User: What surface does this nanobody cover on its target, a DUF2188 domain-containing protein from candidate phyla bacteria?

Target: MIPKQVWVSPNEDGWKVKSAGADRATAIVETKAEAVELAREIAMNKKAELIVQNSDGEIGWRNSYGSDTFPPRG

Starting nanobody: QVQLQESGGGLVQPGGSLRLSCAASGSTFEINFVGWYRQAPGKQREPVAISLKSGSTNYAEPVKGRFTISRDNAQNKVYLQMNSLKPEDTAVYYCWLLLGNETELSWGQGTQVTVSS

This is the structural model for those sequences.
Amino acid sequence: MIPKQVWVSPNEDGWKVKSAGADRATAIVETKAEAVELAREIAMNKKAELIVQNSDGEIGWRNSYGSDTFPPRG
Amino acid sequence: QVQLQESGGGLVQPGGSLRLSCAASGSTFEINFVGWYRQAPGKQREPVAISLKSGSTNYAEPVKGRFTISRDNAQNKVYLQMNSLKPEDTAVYYCWLLLGNETELSWGQGTQVTVSS
Repeated sequence: MIPKQVWVSPNEDGWKVKSAGADRATAIVETKAEAVELAREIAMNKKAELIVQNSDGEIGWRNSYGSDTFPPRG
Repeated sequence: QVQLQESGGGLVQPGGSLRLSCAASGSTFEINFVGWYRQAPGKQREPVAISLKSGSTNYAEPVKGRFTISRDNAQNKVYLQMNSLKPEDTAVYYCWLLLGNETELSWGQGTQVTVSS
């Protein structure tokens, strides 16, 4: 199965939520916190990994909502 | 899948108001998240407003106090009330939403808003 990922990335005018490989399904929201809330719901529904970038573009943190990690390994 | 249909755009003078609508047809799921973004010619898309699963709302700084997002979950409709419009609000406005149990966003085709004297 192709790994499922949902990304929260900084954007010039806010924060972007994007499923990997789904360019047309991009949401743009004002704050990181809002983007994370939306992305978490999508990732839970997809049983995907949530990947959250910092404002500088580096990965800040990540969580898996798949079946193989509870709680997330750190 | 669910299709979104936007309406309510048009030409308005500065200081005027418009109300955008976004209708999701055929859905049996509740709307969990909904938002609006806009894109002016030659510019990147930017956020406008979001309504979170909790019902809390937030707005981009340029529109705070002027725009209000709302929804009618019984009819699967979303609205954006735009007051005190300014020329810099000129853009194509797009709605998007996430229905319950959906794994992909639904989005609309966009509606043009032009604020010009």

Expert: It covers a target helix, where L38 and I42 lie among E34, E37, E41, N45 and K46, along with the strand from A27 to V29 and nearby loops. All structures and binding outcomes here come from computation, not measurement. Numbering runs sequentially along each chain, without an antibody scheme.

User: The first trial is F33M/I50V/L98V/T103S. Binder F33 in CDR1 touches target E37, L38 and E41, and I50 in CDR2 touches target V29 and E34. In CDR3, L98 meets target E41 and I42, and T103 meets target N45 and K46. Would this hurt the binder's grip?

Expert: Yes, predicted binding weakens, and the starting design stays. No reliable pose emerges, but the smaller side chains may fill the interface less well.

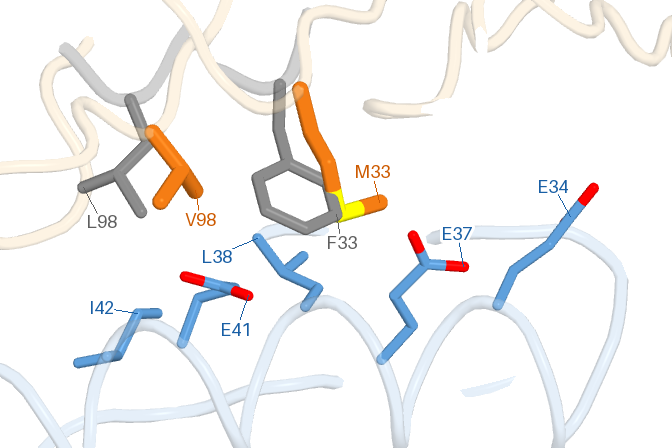
F33M and L98V near target L38, E41 and I42, with old side chains gray, new ones orange and target residues blue. Only one of the repeated predictions is pictured each time, with dashes for its possible hydrogen bonds; only those that persist from model to model count as bonds in the text.

User: In F29A/G100A/N101R/T103D, binder F29 in CDR1 and G100 in CDR3 lack steady contacts, N101 grazes target N45, and T103 rests on target N45 and K46. Should I expect binding to stay intact or change?

Expert: It is predicted to change for the better, making this the best design so far. D103 keeps the packing and adds a backbone hydrogen bond to target K46, whose positive charge may suit aspartate. The others gain no contacts, though no mutation is tested alone.

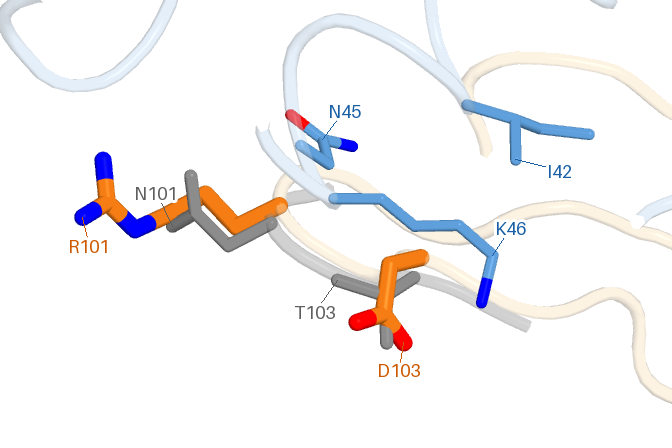
T103D and N101R beside target N45 and K46.

User: Should I prioritize F33W/L105K? Binder F33 lies against the target helix, and L105 in CDR3 touches target A27 and I42.

Expert: No, predicted binding falls sharply, with no dependable pose. Tryptophan may crowd the helix, while lysine would bring charge into a nonpolar patch.

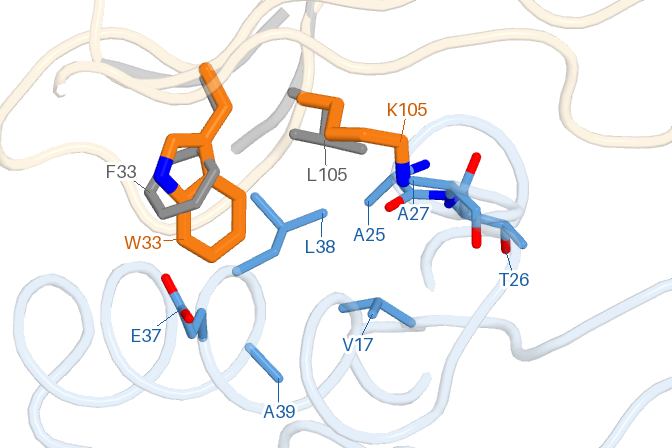
F33W and L105K laid onto the earlier pose, near target A27, E37 and L38.

User: Would F33I/D103Q loosen the grip? Binder F33 covers target L38, and D103 bonds to target K46.

Expert: Yes, greatly, according to the prediction. The pose is uncertain, so lost aromatic packing and lost charge pairing are only possible explanations.

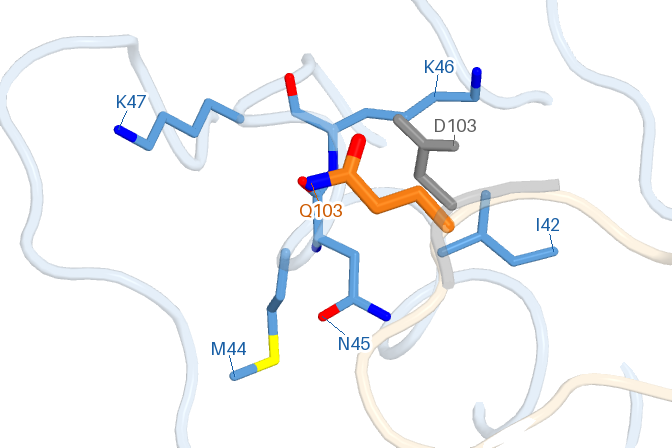
D103Q laid onto the earlier pose, near target N45 and K46.

User: In CDR3, E102 makes a backbone hydrogen bond to target N45, and E104 a salt bridge to target K46. Does E102A/E104D leave binding intact or change it?

Expert: Modelled binding improves, and both mutations carry forward. A102 keeps the backbone bond, which apparently needs no glutamate, and D104 trades the salt bridge for a hydrogen bond to target S19. Framework residues Y37, Q44 and R45 gain contacts with target I28, E12 and N11, respectively, suggesting that the nanobody settles more closely.

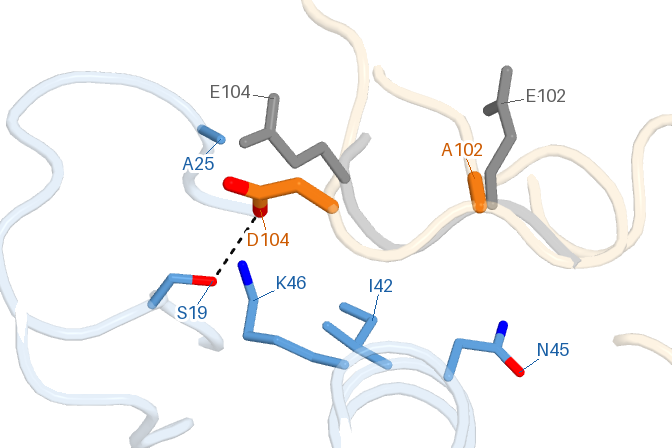
E102A and E104D with target S19, N45 and K46.

User: Is I50F/D103R one to prioritize? Binder I50 touches target V29 and E34, while D103 holds target N45 and K46.

Expert: No, computed binding falls. Both keep their packing partners, but the backbone bond to target K46 and the newly gained framework contacts disappear. R103 also sits near target K4, where like charges may repel.

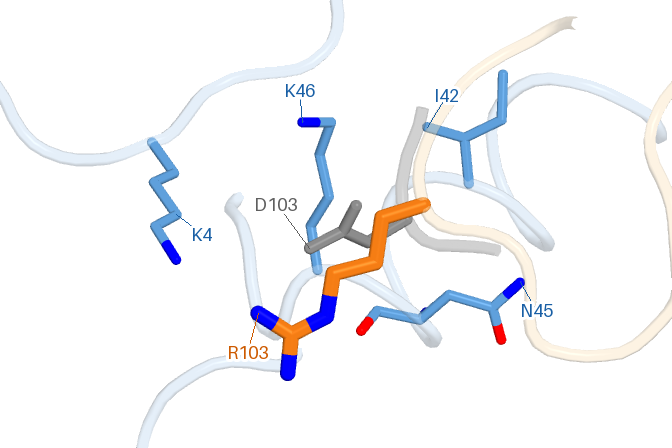
D103R among target K4, N45 and K46.

User: Would I50R/D103N, at those same contacts, hurt the grip?

Expert: Yes, predicted binding is far weaker, and no trustworthy pose forms. Arginine may fit poorly against nonpolar target V29 despite the neighboring acid, and asparagine removes a charge near target K46.

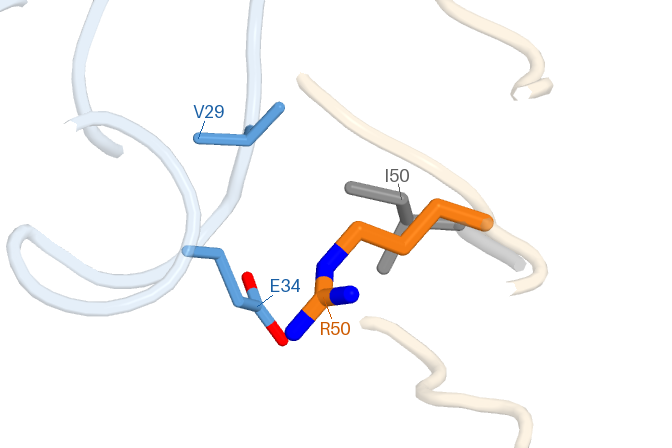
I50R laid onto the earlier pose, beside target V29 and E34.

User: Binder A102 and D103 make backbone bonds to target N45 and K46. Should I expect A102Q/D103Y to preserve binding or alter it?

Expert: Expect it to worsen. Q102 keeps its bond, but Y103 only packs, and the recently gained framework contacts go. Bulky tyrosine may shift how the loop sits.

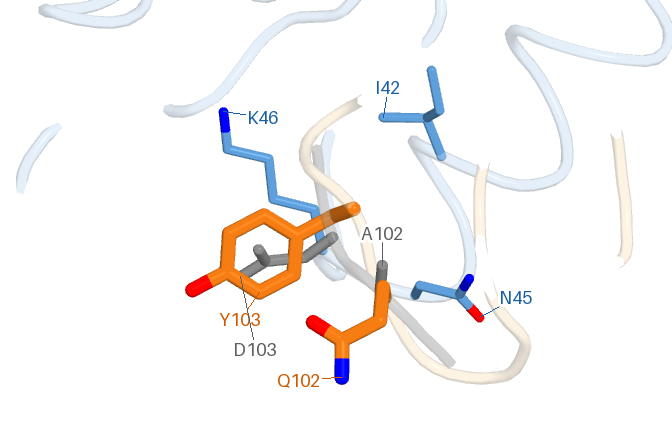
A102Q and D103Y near target N45 and K46.

User: Should N32T/V34A in CDR1 be a priority? Binder N32 hydrogen-bonds to target E41, and binder V34 has no steady contact.

Expert: Yes, predicted binding rises, and this becomes the best design so far. Neither new residue steadily touches the target, so the contacts don't explain the gain.

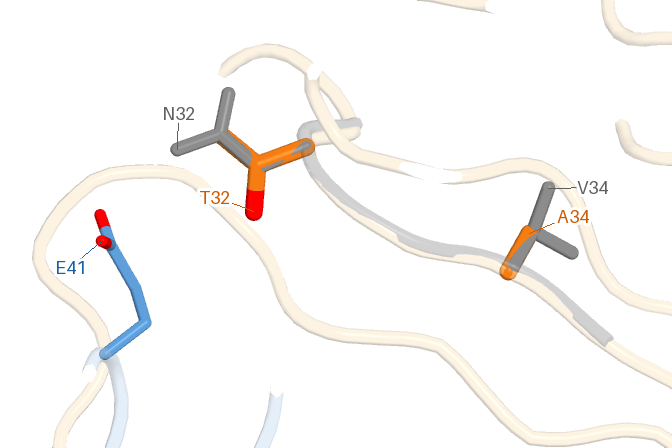
N32T and V34A with target E41.

User: Would F33G/L105I weaken the hold? Binder F33 lies on the helix, and L105 now spans target A25, T26, A27, L38 and I42.

Expert: Yes, modelled binding drops steeply. G33 makes no steady contact, I105 misses target L38, and some framework contacts vanish, although binder S54 gains hydrogen bonds to target E37. Less cover over hydrophobic L38 is a plausible cost.

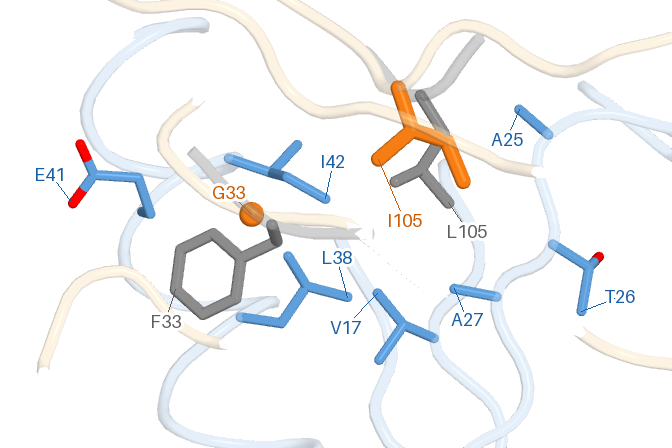
F33G and L105I around target A27, L38 and I42.

User: Does L52T/L105T leave binding intact? Binder L52 in CDR2 touches target E34, and L105 reaches from target A25 across to the helix.

Expert: No, the prediction is much worse. T52 moves to target E37. T105 contacts only target T26, hydrogen-bonding to its backbone, and binder D104 and W107 also bond to that residue, while several framework contacts go. The polar bonds seem a poor exchange for leucine's broad packing.

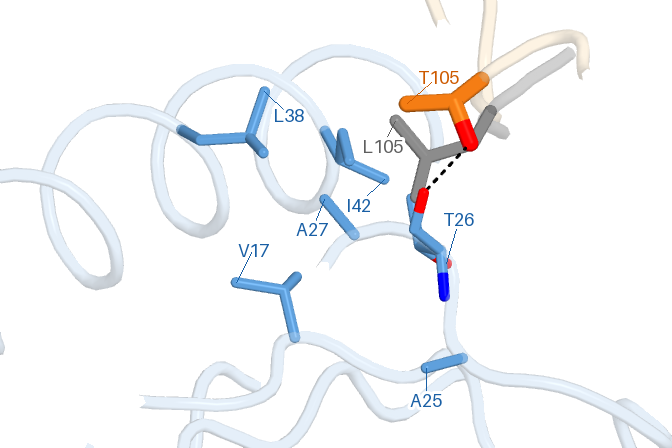
L105T near target T26, A27, L38 and I42.

User: Should I prioritize D103T/D104E? These binder aspartates bond to target K46 and S19, respectively.

Expert: No, predicted binding declines. E104 keeps the S19 bond and adds a salt bridge to target K46, while T103 packs without its backbone bond. That bond may matter more than the added bridge.

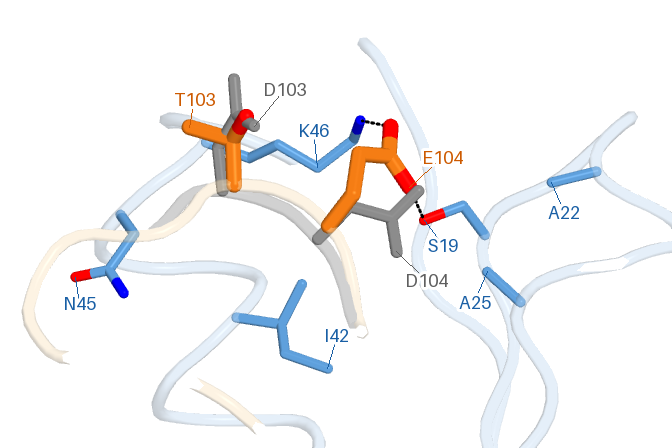
D103T and D104E beside target S19, N45 and K46.

User: Would N58G/L98W hurt the grip? Binder N58 in CDR2 hydrogen-bonds to target E34, and L98 nestles against target L38, E41 and I42.

Expert: Yes, a large loss is predicted. G58 loses the bond and only grazes target E34. W98 extends to target N45, while binder D103 stops packing against target N45 and K46, so the large ring may displace part of CDR3.

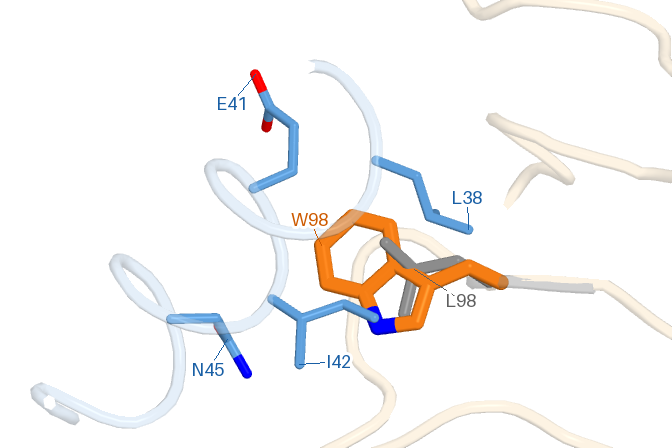
L98W with target L38, E41, I42 and N45.

User: Binder F33 and L105 both touch target L38. Should I expect F33L/L105P to maintain binding or change it?

Expert: Expect a large change for the worse. There is no reliable pose, but leucine lacks the flat ring and proline may distort CDR3.

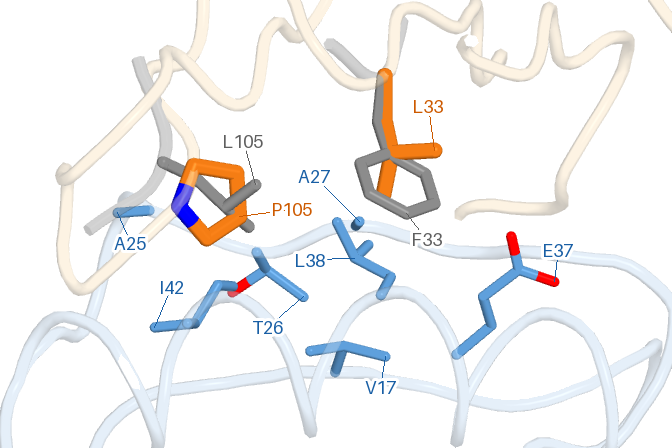
F33L and L105P laid onto the earlier pose, near target A27, L38 and I42.

User: Is R101G/A102S/D103T/D104E worth prioritizing? Binder R101 brushes target N45, while A102, D103 and D104 bond to target N45, K46 and S19, respectively.

Expert: No, computed binding falls. G101 and S102 preserve the earlier contacts, but T103 loses its backbone bond and E104 has no steady partner. Losing the aspartates may loosen this stretch.

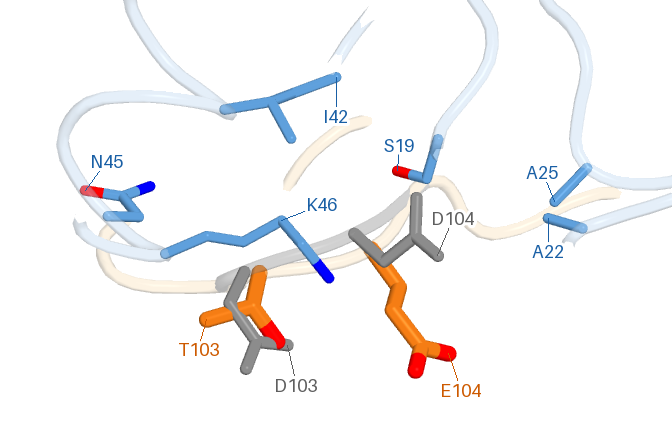
D103T and D104E near target S19, I42 and K46.

User: Would F33M/L52I/Y59D/D104G hurt binding? Binder F33 touches target E37, L38 and E41, L52 touches target E34, and D104 bonds to target S19. Y59 in CDR2 has no steady contact.

Expert: Yes, predicted binding weakens greatly. M33 loses target E41, I52 shifts to target E37, and G104 loses its bond. D59 grazes target E30, which now bonds to binder N58 and E61, while several framework contacts disappear. The nanobody may have slid into a poorer position.

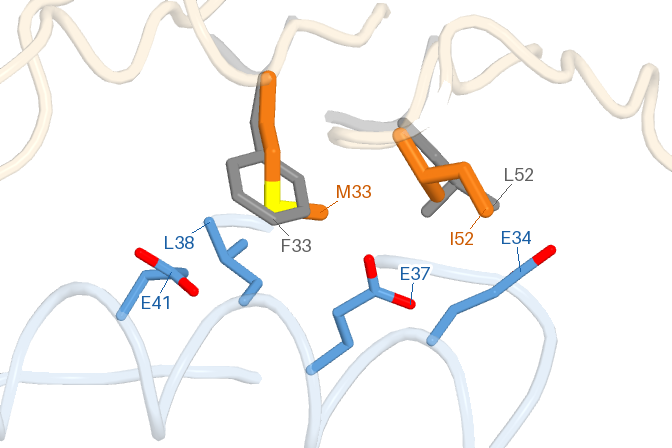
F33M and L52I against target E34, E37, L38 and E41.

User: Does F33Y/Y59D/L98M/D104N keep binding intact or change it? Binder F33 and L98 share target L38 and E41, Y59 lacks a steady partner, and D104 bonds to target S19.

Expert: Modelled binding becomes far worse. Y33 and M98 keep their packing, and Y33 adds a hydrogen bond to target E37, but N104 only brushes target S19 and I42. D59 again grazes target E30, with binder N58 and E61 bonding there, while binder Q44, L52 and L105 lose contacts. A similar shift may be responsible.

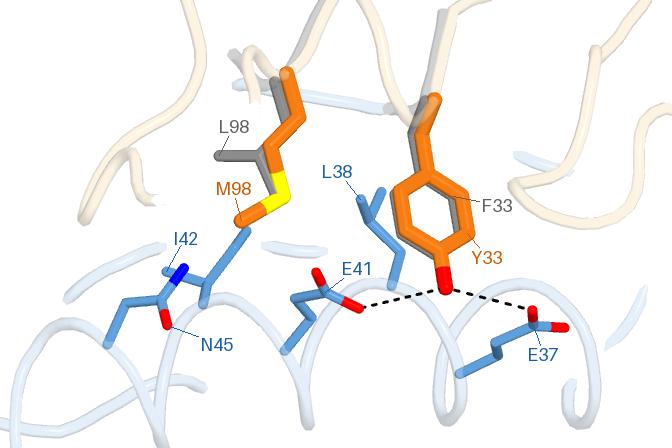
F33Y and L98M near target E37, L38, E41 and I42.

User: Should I prioritize I50N/K53Y? Binder I50 rests on target V29 and E34, and K53 in CDR2 forms a salt bridge with target E41.

Expert: No, predicted binding falls a long way, without a dependable pose. Removing both a hydrophobic contact and a charge pair is a likely reason.

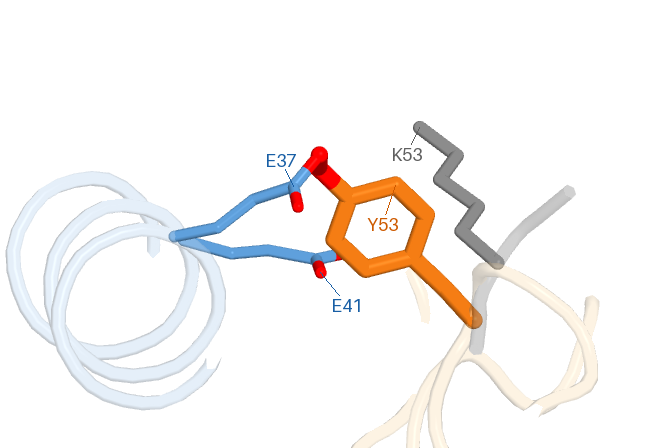
K53Y laid onto the earlier pose, beside target E37 and E41.

User: Which design is best overall?

Expert: It carries F29A/N32T/V34A/G100A/N101R/E102A/T103D/E104D. Its predicted binding is far better than the starting design's, with moderate confidence in the interface.

Final nanobody: QVQLQESGGGLVQPGGSLRLSCAASGSTAEITFAGWYRQAPGKQREPVAISLKSGSTNYAEPVKGRFTISRDNAQNKVYLQMNSLKPEDTAVYYCWLLLARADDLSWGQGTQVTVSS

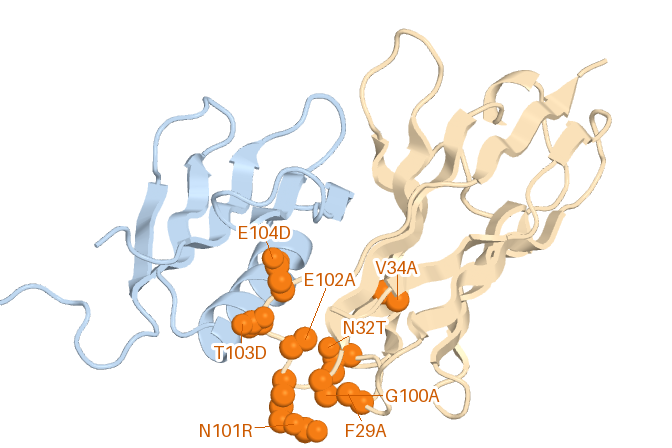
The final complex, with the target pale blue, the binder pale orange and changed side chains as orange spheres.

User: What does this target want from a binder?

Expert: The predictions favor a hydrophobic center: binder F33, W96, L98 and L105 around target L38, with I50 on target V29. Phenylalanine at 33 and leucine at 98 and 105 look best, although every trial combines mutations, so individual preferences are inferences.

At the rim, they favor binder K53 pairing with target E41, and binder L52 and N58 against target E34. In CDR3, they favor short side chains: A102 with its backbone bond to target N45, and aspartates at 103 and 104 meeting target K46 and S19. The framework adds contacts with target N11, E12 and I28.

They argue against shrinking or enlarging the central side chains, placing polar or charged residues at binder 50 or 105, and putting bulky or positive residues at 103. Extra hydrogen bonds do not appear to make up for lost central packing.